Substitutions in a minibinder against ATP synthase subunit delta

The target is ATP synthase subunit delta from Paracholeplasma, possibly just one domain of it.

Target sequence: MKRDKYLKALLEIAKEKNKLDLFIIEFEALKQLLDQNSDWLKMISLPSIATSKKEEMIKSIGFDEDFSSFLIRLVLDGLIESYNQLFIEWMIMARRSQKVAYVGLYSAKTLTEAQKTVLERLVKPYLGGLTVEFYTVIDENLISGVKVIYQSQSLDGSLAYELKELESLI

Starting binder, 68 residues: QSPLEAFADFHEEVMEANGDSPEFKDKDPTEFYESAESFMKEAVKRVKKLKKKRSGKGKKSKKKDDDE

In silico complex, binder last:
Amino acid sequence: MKRDKYLKALLEIAKEKNKLDLFIIEFEALKQLLDQNSDWLKMISLPSIATSKKEEMIKSIGFDEDFSSFLIRLVLDGLIESYNQLFIEWMIMARRSQKVAYVGLYSAKTLTEAQKTVLERLVKPYLGGLTVEFYTVIDENLISGVKVIYQSQSLDGSLAYELKELESLI
Amino acid sequence: QSPLEAFADFHEEVMEANGDSPEFKDKDPTEFYESAESFMKEAVKRVKKLKKKRSGKGKKSKKKDDDE
């Protein structure tokens, strides 16, 4: 709910001020930084720390002022812990406005470039003519094959027939 | 305000809260501070690199165009 509102607001600002590519790059940098060190995230999330101190520290990193404001809202509302999922949802929205489908490939083993090329051709007709950009996740709990996820929902429901075909080819 | 000054102000707030906070009872505040400071240094460095790439984009784009 609030997460959706903040992402939509970021997208609207990005379109209005022509900052879409900038916010993609900055959000990717933020995700990579948080992946490497979660202690800062724990520290900035402490409720006993004054709001103004949190804002000052976040602004000092040097991100774009609108992206900094977005990050501050995430921190103050306790949403920044979900930064991985927020990043995926942001990329789906941002890339869609660029006519690109940001599609997740979940597999037990690393996919080869040849396998990704086959998957792109199989999936593309079901994405309304959008160009496909894959992100990959290794999920060792998968027995075999590839799980295809788009827009965080029902790829099993909306692509069930296509997923069964893909599983028989892989 | 510089990133280190902003972080020093934030650190002071954390240490004041840490004195009585149960969240920090089992933690070494020095290690926690050093870890968070390392994040700030890397974040500032990373964003500076992004800004350099953007202001040098014309140069790199010109270089890339020449290669193609």

Every structure and every effect on binding below was computed, and none was measured.

The first trial combined A6Y and F39T in the binder, and predicted affinity declined from the starting design. Y6 reached target E56 and M57 and hydrogen bonded to E56, where alanine had only grazed S60. Meanwhile F39 had lain against target L33, L34, N37 and W40, and the smaller threonine met just A29 and L33. The whole binder shifted, with its F10 losing target I44 and K54. Removing the large ring may have cost more than the tyrosine added, though the two were not separated.

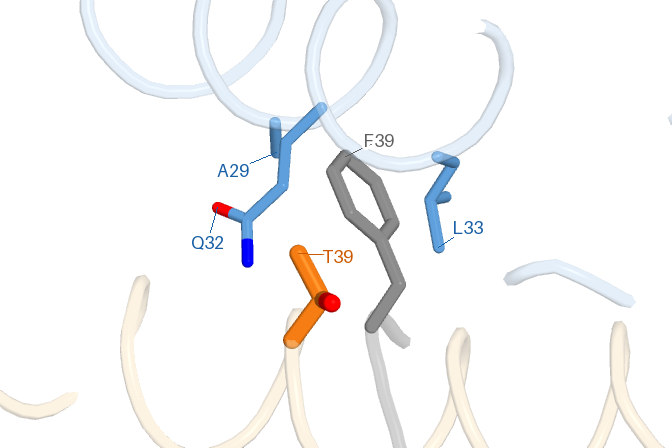
F39T near target A29, Q32 and L33, with the old binder laid onto the new pose, the old side chain gray, the new one orange and target residues blue. These views use one predicted model apiece and draw its polar contacts as dashes; only those that persist from model to model count as bonds in the text.

The second trial was F39W alone, in the binder's second helix. As far as predicted binding goes, it was neutral. Tryptophan kept the phenylalanine's partners, added target I61 and hydrogen bonded to the backbone of L33 and N37, while binder A43 lost I61. The site apparently had room for a larger ring without rewarding it, and the starting design remained the incumbent.

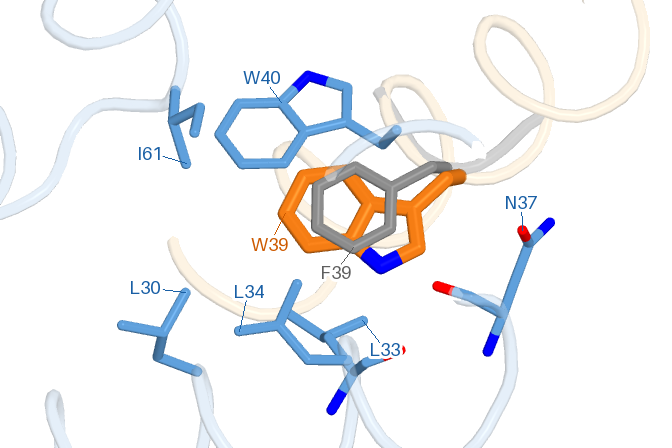
F39W among target L30, L33, L34, N37, W40 and I61.

Next came A6I, in the first helix, after which the binder was predicted to hold the target more strongly. Where alanine had scarcely reached target S60, isoleucine rested against E56, M57 and S60. Its branched hydrocarbon probably filled space beside the methionine and the nonpolar part of the glutamate side chain. This design became the incumbent.

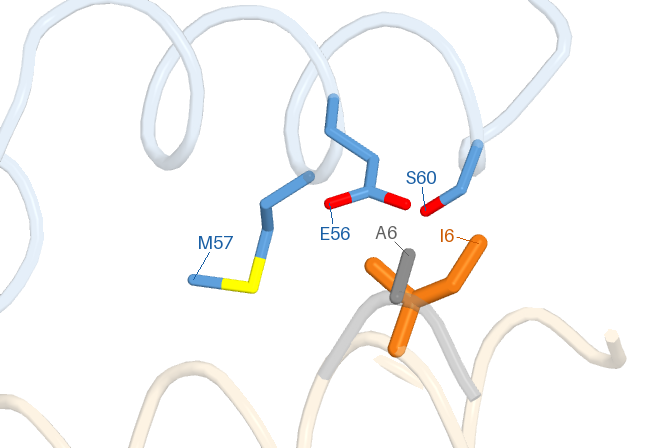
A6I beside target E56, M57 and S60.

With R54W, the binder was expected to bind about as avidly as the incumbent. Arginine, far along the second helix, had touched target L22, and tryptophan touched both L22 and D21. Small contacts appeared elsewhere, but binder I6 lost target M57. Extra aromatic surface at this edge of the interface seemed to buy little, so R54 stayed.

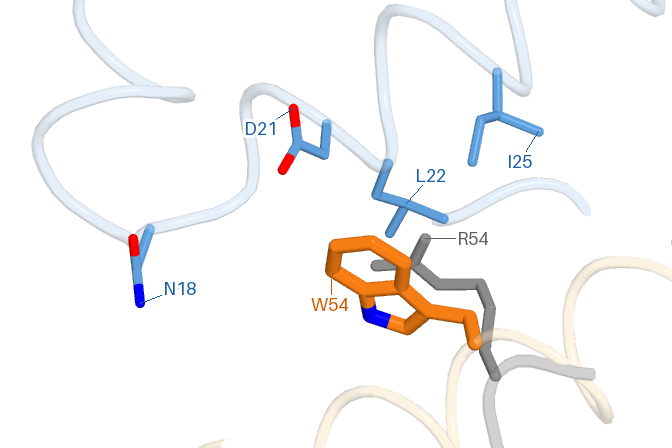
R54W near target N18, D21, L22 and I25.

The fifth trial paired V47L with R54K, which pushed predicted binding downward. Leucine kept valine's contacts with target G62 and F63 and added E26 and I61, while binder A43 lost I61. Lysine met target L22 just as arginine had. The longer side chain at 47 may have crowded the helix against the target, although the contacts do not clearly explain the decline. Neither substitution was kept.

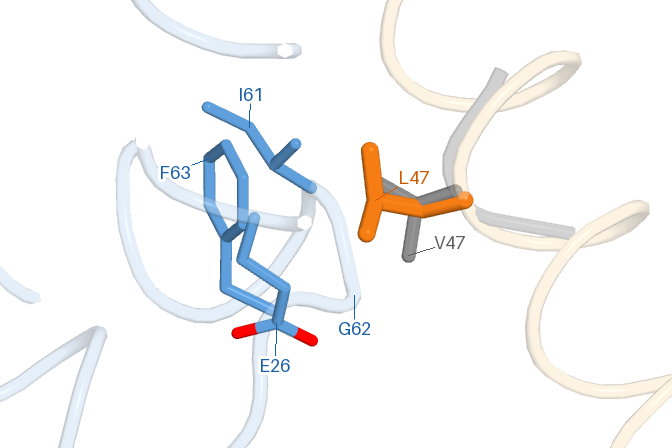
V47L with target E26, I61, G62 and F63.

For R46K, the affinity prediction showed no real departure from the incumbent. Arginine had lain over target A29 and hydrogen bonded to Q32. Lysine did both and also leaned on Q32 and L33. Each offers a long aliphatic stem ending in a hydrogen bond donor, which probably made them interchangeable here. The incumbent kept R46.

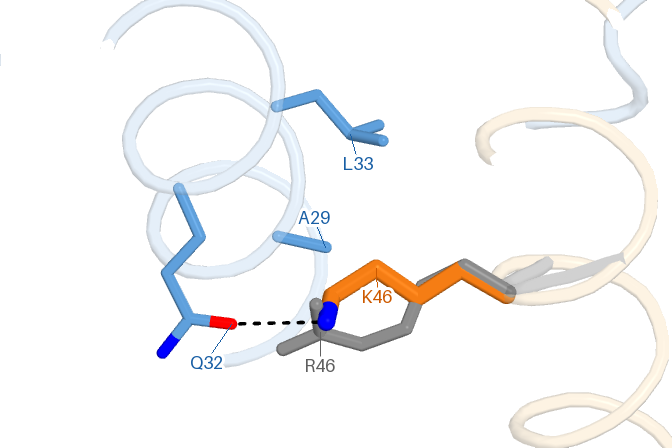
R46K next to target A29, Q32 and L33.

The seventh trial, I6L, was detrimental to modelled binding. Isoleucine had sat against target E56, M57 and S60, whereas leucine only brushed E56 and S60 and missed M57. The two are isomers, so shape was the likely difference: isoleucine branches right beside the backbone, and leucine one carbon farther out. I6 was retained.

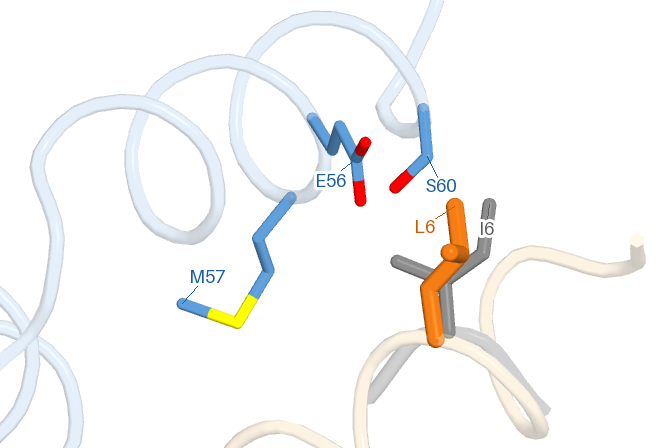
I6L beside target E56, M57 and S60.

Following F7H, in the first helix, the binder was predicted to bind more weakly. Histidine touched the same target residues as phenylalanine, M43 and M57, so the contacts alone do not account for it. Methionines make good partners for a nonpolar aromatic face, and burying a smaller, polar ring between them was plausibly less favorable. F7 stayed.

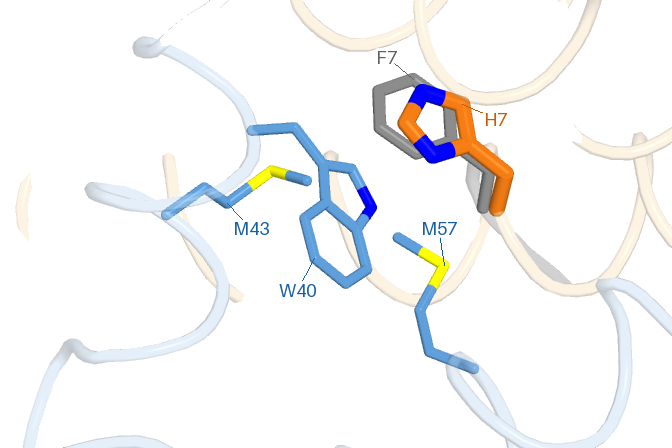
F7H with target W40, M43 and M57.

A binder carrying I6Q and E13L was expected to bind less avidly than the incumbent. Glutamine made only glancing contact with target E56, M57 and S60. Further along the first helix, E13 had touched target I49 and K53, and leucine kept only K53, with no negative charge to complement it. Binder F10 also lost target K54. Either substitution could have been responsible, and both were dropped.

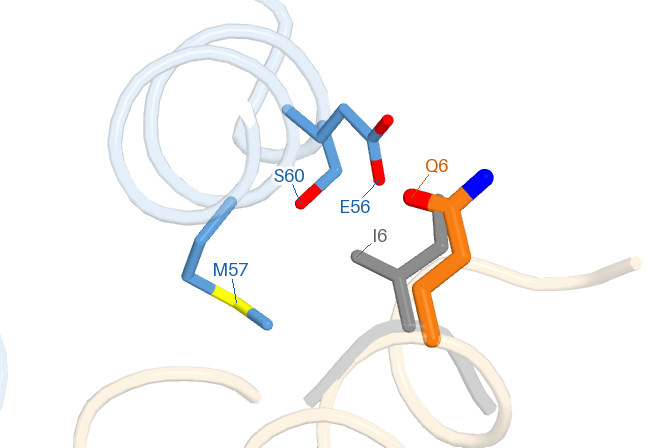
I6Q near target E56, M57 and S60.

The tenth trial, E13Y with V47R, moved predicted binding down. Tyrosine preserved the contacts with target I49 and K53, though without glutamate's charge. Arginine gave up valine's place against target G62 and F63 and found no lasting partner. In the first helix, binder P3, I6 and F10 lost target S60, M57 and K54 respectively. A long, charged side chain looked a poor match for the nonpolar spot at 47, but its effect was not isolated, and the incumbent stood.

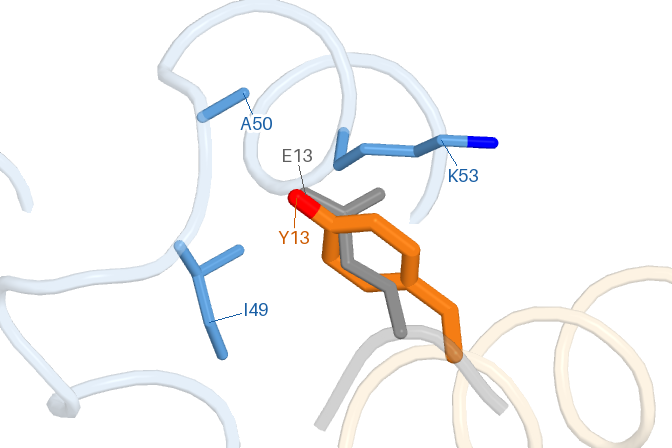
E13Y beside target I49, A50 and K53.

Then came A36G and V44L, both in the second helix, and predicted affinity improved over the incumbent. Alanine had rested on target W40 and M43, which glycine hardly reached. Valine had only skimmed target S60 and I61, while leucine settled against I61. Around them, binder F7 gained target W40 and binder F24 gained K42 and M43, while F32 lost M43 and A43 lost I61. An unfavorable approach between binder K27 and target K42, both positive, also disappeared.

Glycine usually destabilizes a helix, but removing the methyl group may have let the neighbors settle around target W40 while leucine supplied reach toward I61. Neither substitution can take the credit alone. Both joined I6 in the new incumbent.

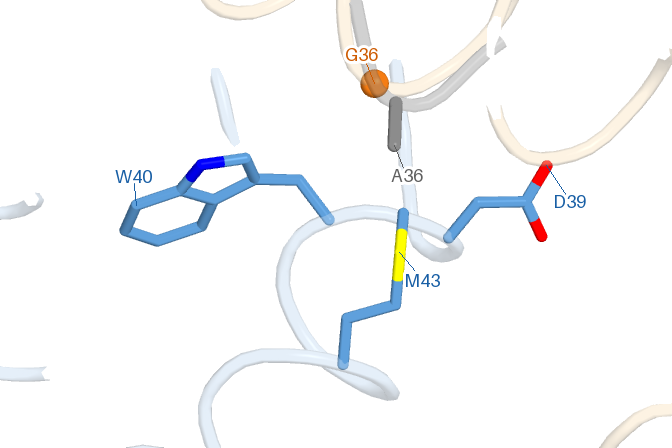
A36G near target D39, W40 and M43.

The twelfth trial combined D26Q and R46Y, a pair that was unfavorable for predicted binding. Position 26, in a binder loop, had no persistent contact with the target as either residue. Tyrosine at 46 lay against target I25 and A29, abandoning arginine's hydrogen bond to Q32 and its contact with L33, and binder E42 lost L33 too. Since lysine had kept that bond and been tolerated, its loss is a reasonable suspect. Both substitutions were discarded.

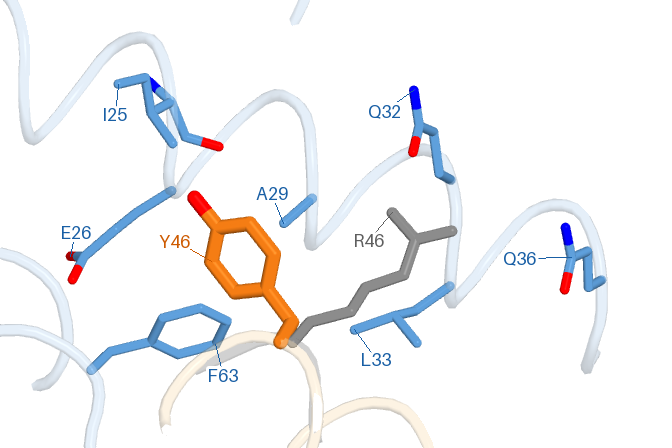
R46Y with target I25, E26, A29, Q32, L33, Q36 and F63.

After F39Y, the binder was predicted to bind far more weakly. Phenylalanine had been nestled among target L33, L34, N37 and W40, but with tyrosine the complex could not be modelled reliably, so there were no trustworthy new contacts to compare. Bulk alone seems an unlikely cause, as tryptophan had been tolerated in the starting design. Perhaps the hydroxyl at the ring's tip pointed into a nonpolar recess with no partner. F39 was kept.

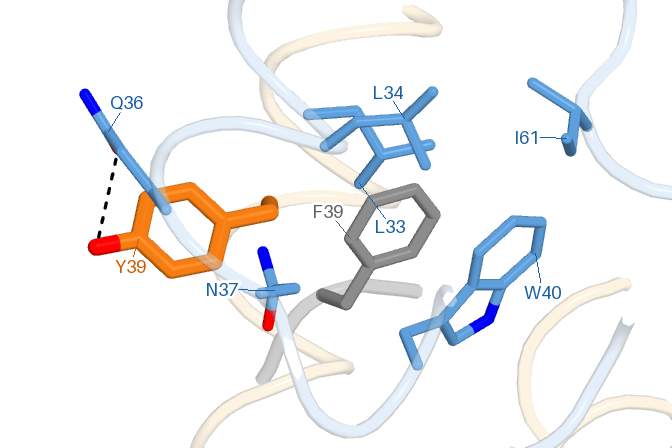
F39Y amid target L33, L34, Q36, N37, W40 and I61.

With L50I and K62L, the binder was expected to match the incumbent in affinity. Isoleucine kept leucine's contact with target I25 and added E26, while position 62, in the binder's third helix, stayed clear of the target. Binder V47 gained target I61 and binder F7 lost W40. Unlike position 6, position 50 appeared to accept either isomer. The incumbent was unchanged.

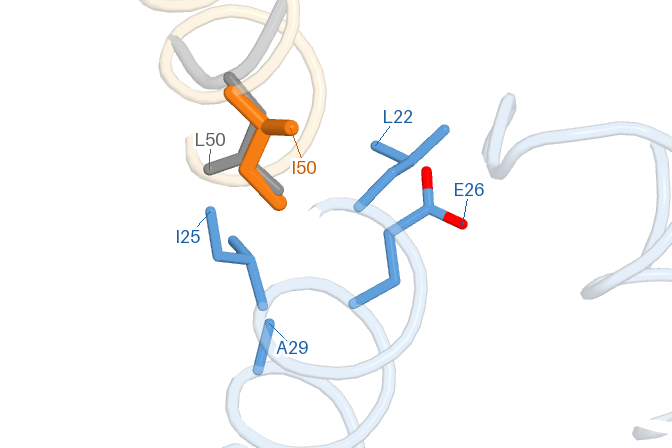
L50I near target L22, I25, E26 and A29.

The fifteenth trial, F32R with F39T, drove predicted binding sharply downward. F32 had lain against target D39, and arginine formed no stable contact despite carrying the opposite charge to that aspartate. Threonine at 39 kept only target N37, leaving L33, L34 and W40. Between them, binder S35 lost its hydrogen bond to target D39. This stretch of the second helix probably lost its anchoring, and F39T had now appeared in two declines, though never alone. Neither was carried forward.

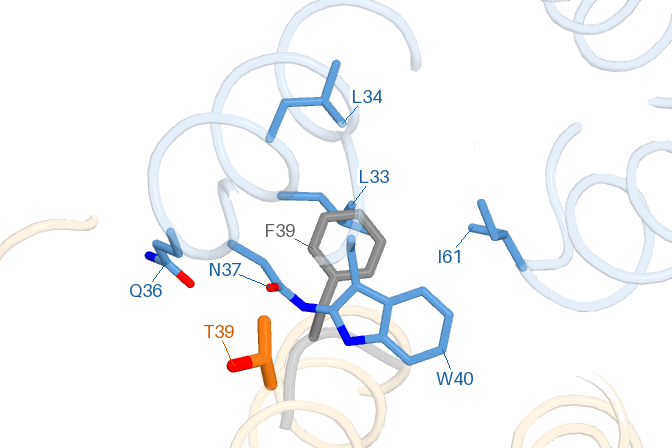
F39T with target L33, L34, Q36, N37, W40 and I61.

For K59S and D65L, predicted affinity was essentially level with the incumbent. These positions, in the binder's third helix and the tail after it, made no consistent contact with the target before or after. Changing charges so far from the interface presumably mattered little, and the original residues stayed.

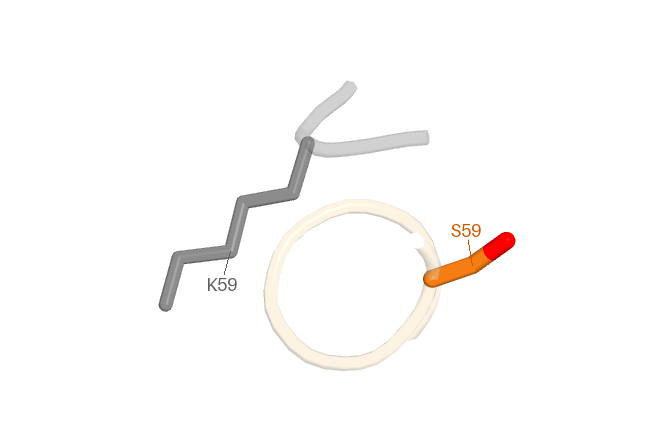
K59S, with the old binder laid onto the new pose and no target residue close enough to draw.

The seventeenth trial, F32L with R54K, was neutral for computed binding. Leucine kept phenylalanine's contact with target D39 and added M43, suggesting that position 32 did not need a ring. Lysine at 54 only grazed target L22. Its apparent harmlessness here makes V47L the likelier source of the decline in the fifth trial. The incumbent held.

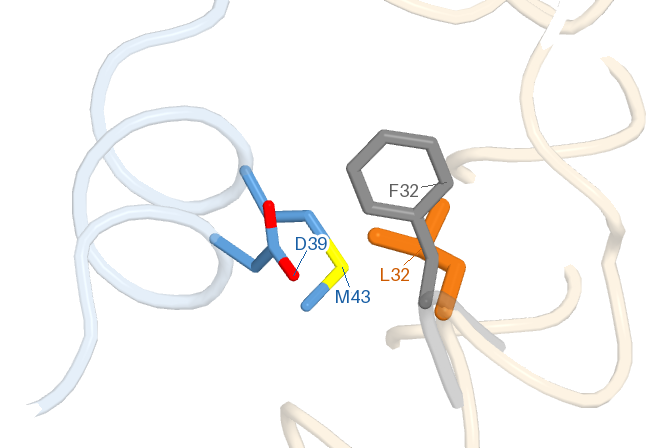
F32L beside target D39 and M43.

Following I6N and F7W, the binder was predicted to bind much more weakly. Isoleucine had rested on target E56 and M57, while the polar asparagine made only faint contact with those residues and S60. Tryptophan touched target W40, M43 and M57, as phenylalanine had. The weakened contact at 6 echoed the leucine and glutamine results, and the larger ring at 7 may have added strain, but their shares are unknown. Both were rejected.

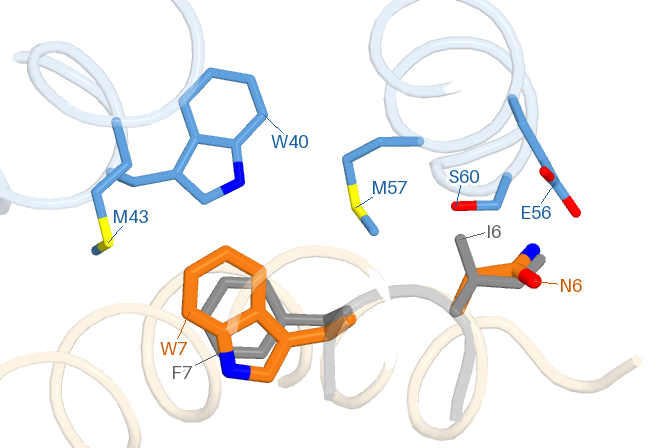
F7W and I6N with target W40, M43, E56, M57 and S60.

A binder with M40Y and L44M was expected to bind far less avidly than the incumbent. M40, in the second helix, had fitted against target W40, M57 and I61. Tyrosine kept M57 and I61 and added S60 but lost W40, as did binder F7. Methionine at 44 failed to hold leucine's contact with target I61. A rigid ring may have disrupted a cluster that the flexible M40 could adapt to, though the loss at 44 could matter as much. Neither was kept.

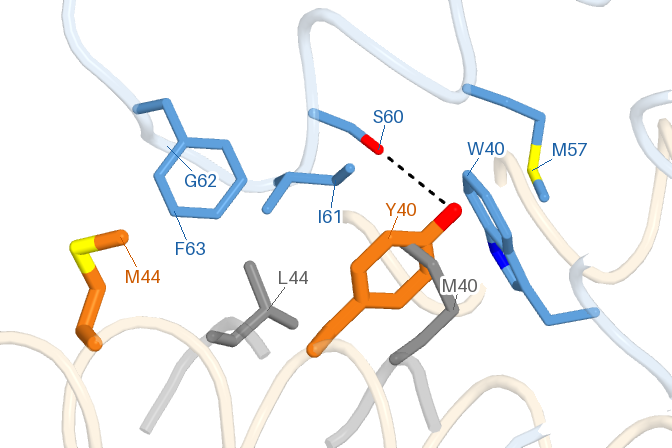
M40Y and L44M near target W40, M57, S60, I61, G62 and F63.

The best design overall was the one from the eleventh trial, carrying A6I, A36G and V44L. It was predicted to bind far better than the starting design, and its interface was modelled with confidence.

Final binder: QSPLEIFADFHEEVMEANGDSPEFKDKDPTEFYESGESFMKEALKRVKKLKKKRSGKGKKSKKKDDDE

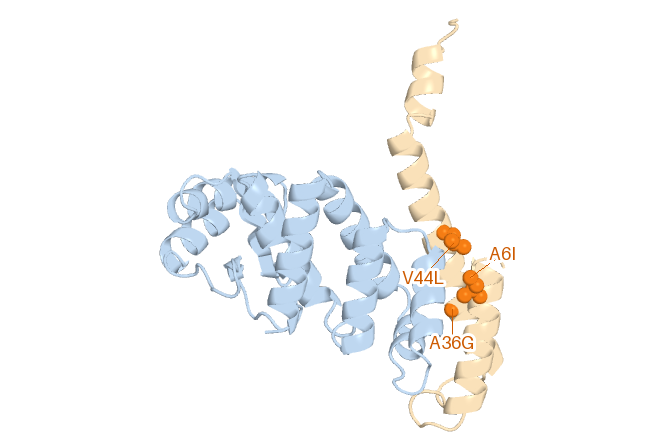
The whole final complex, with the target pale blue, the binder pale orange and the side chains that differ from the start as orange spheres.

For this target, the predictions favor a nonpolar core covering target W40, M43, M57 and I61. On the binder's first helix, that means isoleucine at 6 and phenylalanine at 7, along with F10, which was never varied but spanned target M43, I44, I49, K53, K54 and M57. On the second helix, they favor phenylalanine or tryptophan at 39 against target L33, L34, N37 and W40, methionine at 40, glycine at 36 together with leucine at 44, and a compact valine at 47 beside target G62 and F63.

Around that core, the best model had salt bridges from binder E13 to target K53 and from binder K27 to target D39. Binder S35 hydrogen bonded to target N37 and D39, and binder K51 to the backbone of target G62. At binder position 46, the predictions favor arginine or lysine reaching target Q32. Positions 32 and 50 tolerated conservative nonpolar replacements, 54 was permissive, and the substitutions tried beyond it made no evident difference.

The clearest things to avoid, each predicted to hurt on its own, are tyrosine at 39, histidine at 7 and leucine at 6. Polar residues at 6, tryptophan at 7, loss of the acid at 13, arginine at 32, threonine at 39, tyrosine at 40 or 46, methionine at 44 and longer side chains at 47 are also suspect, though they were tried only in pairs. Throughout, the predictions favored side chains of the right shape and polarity over those that simply touched more of the target.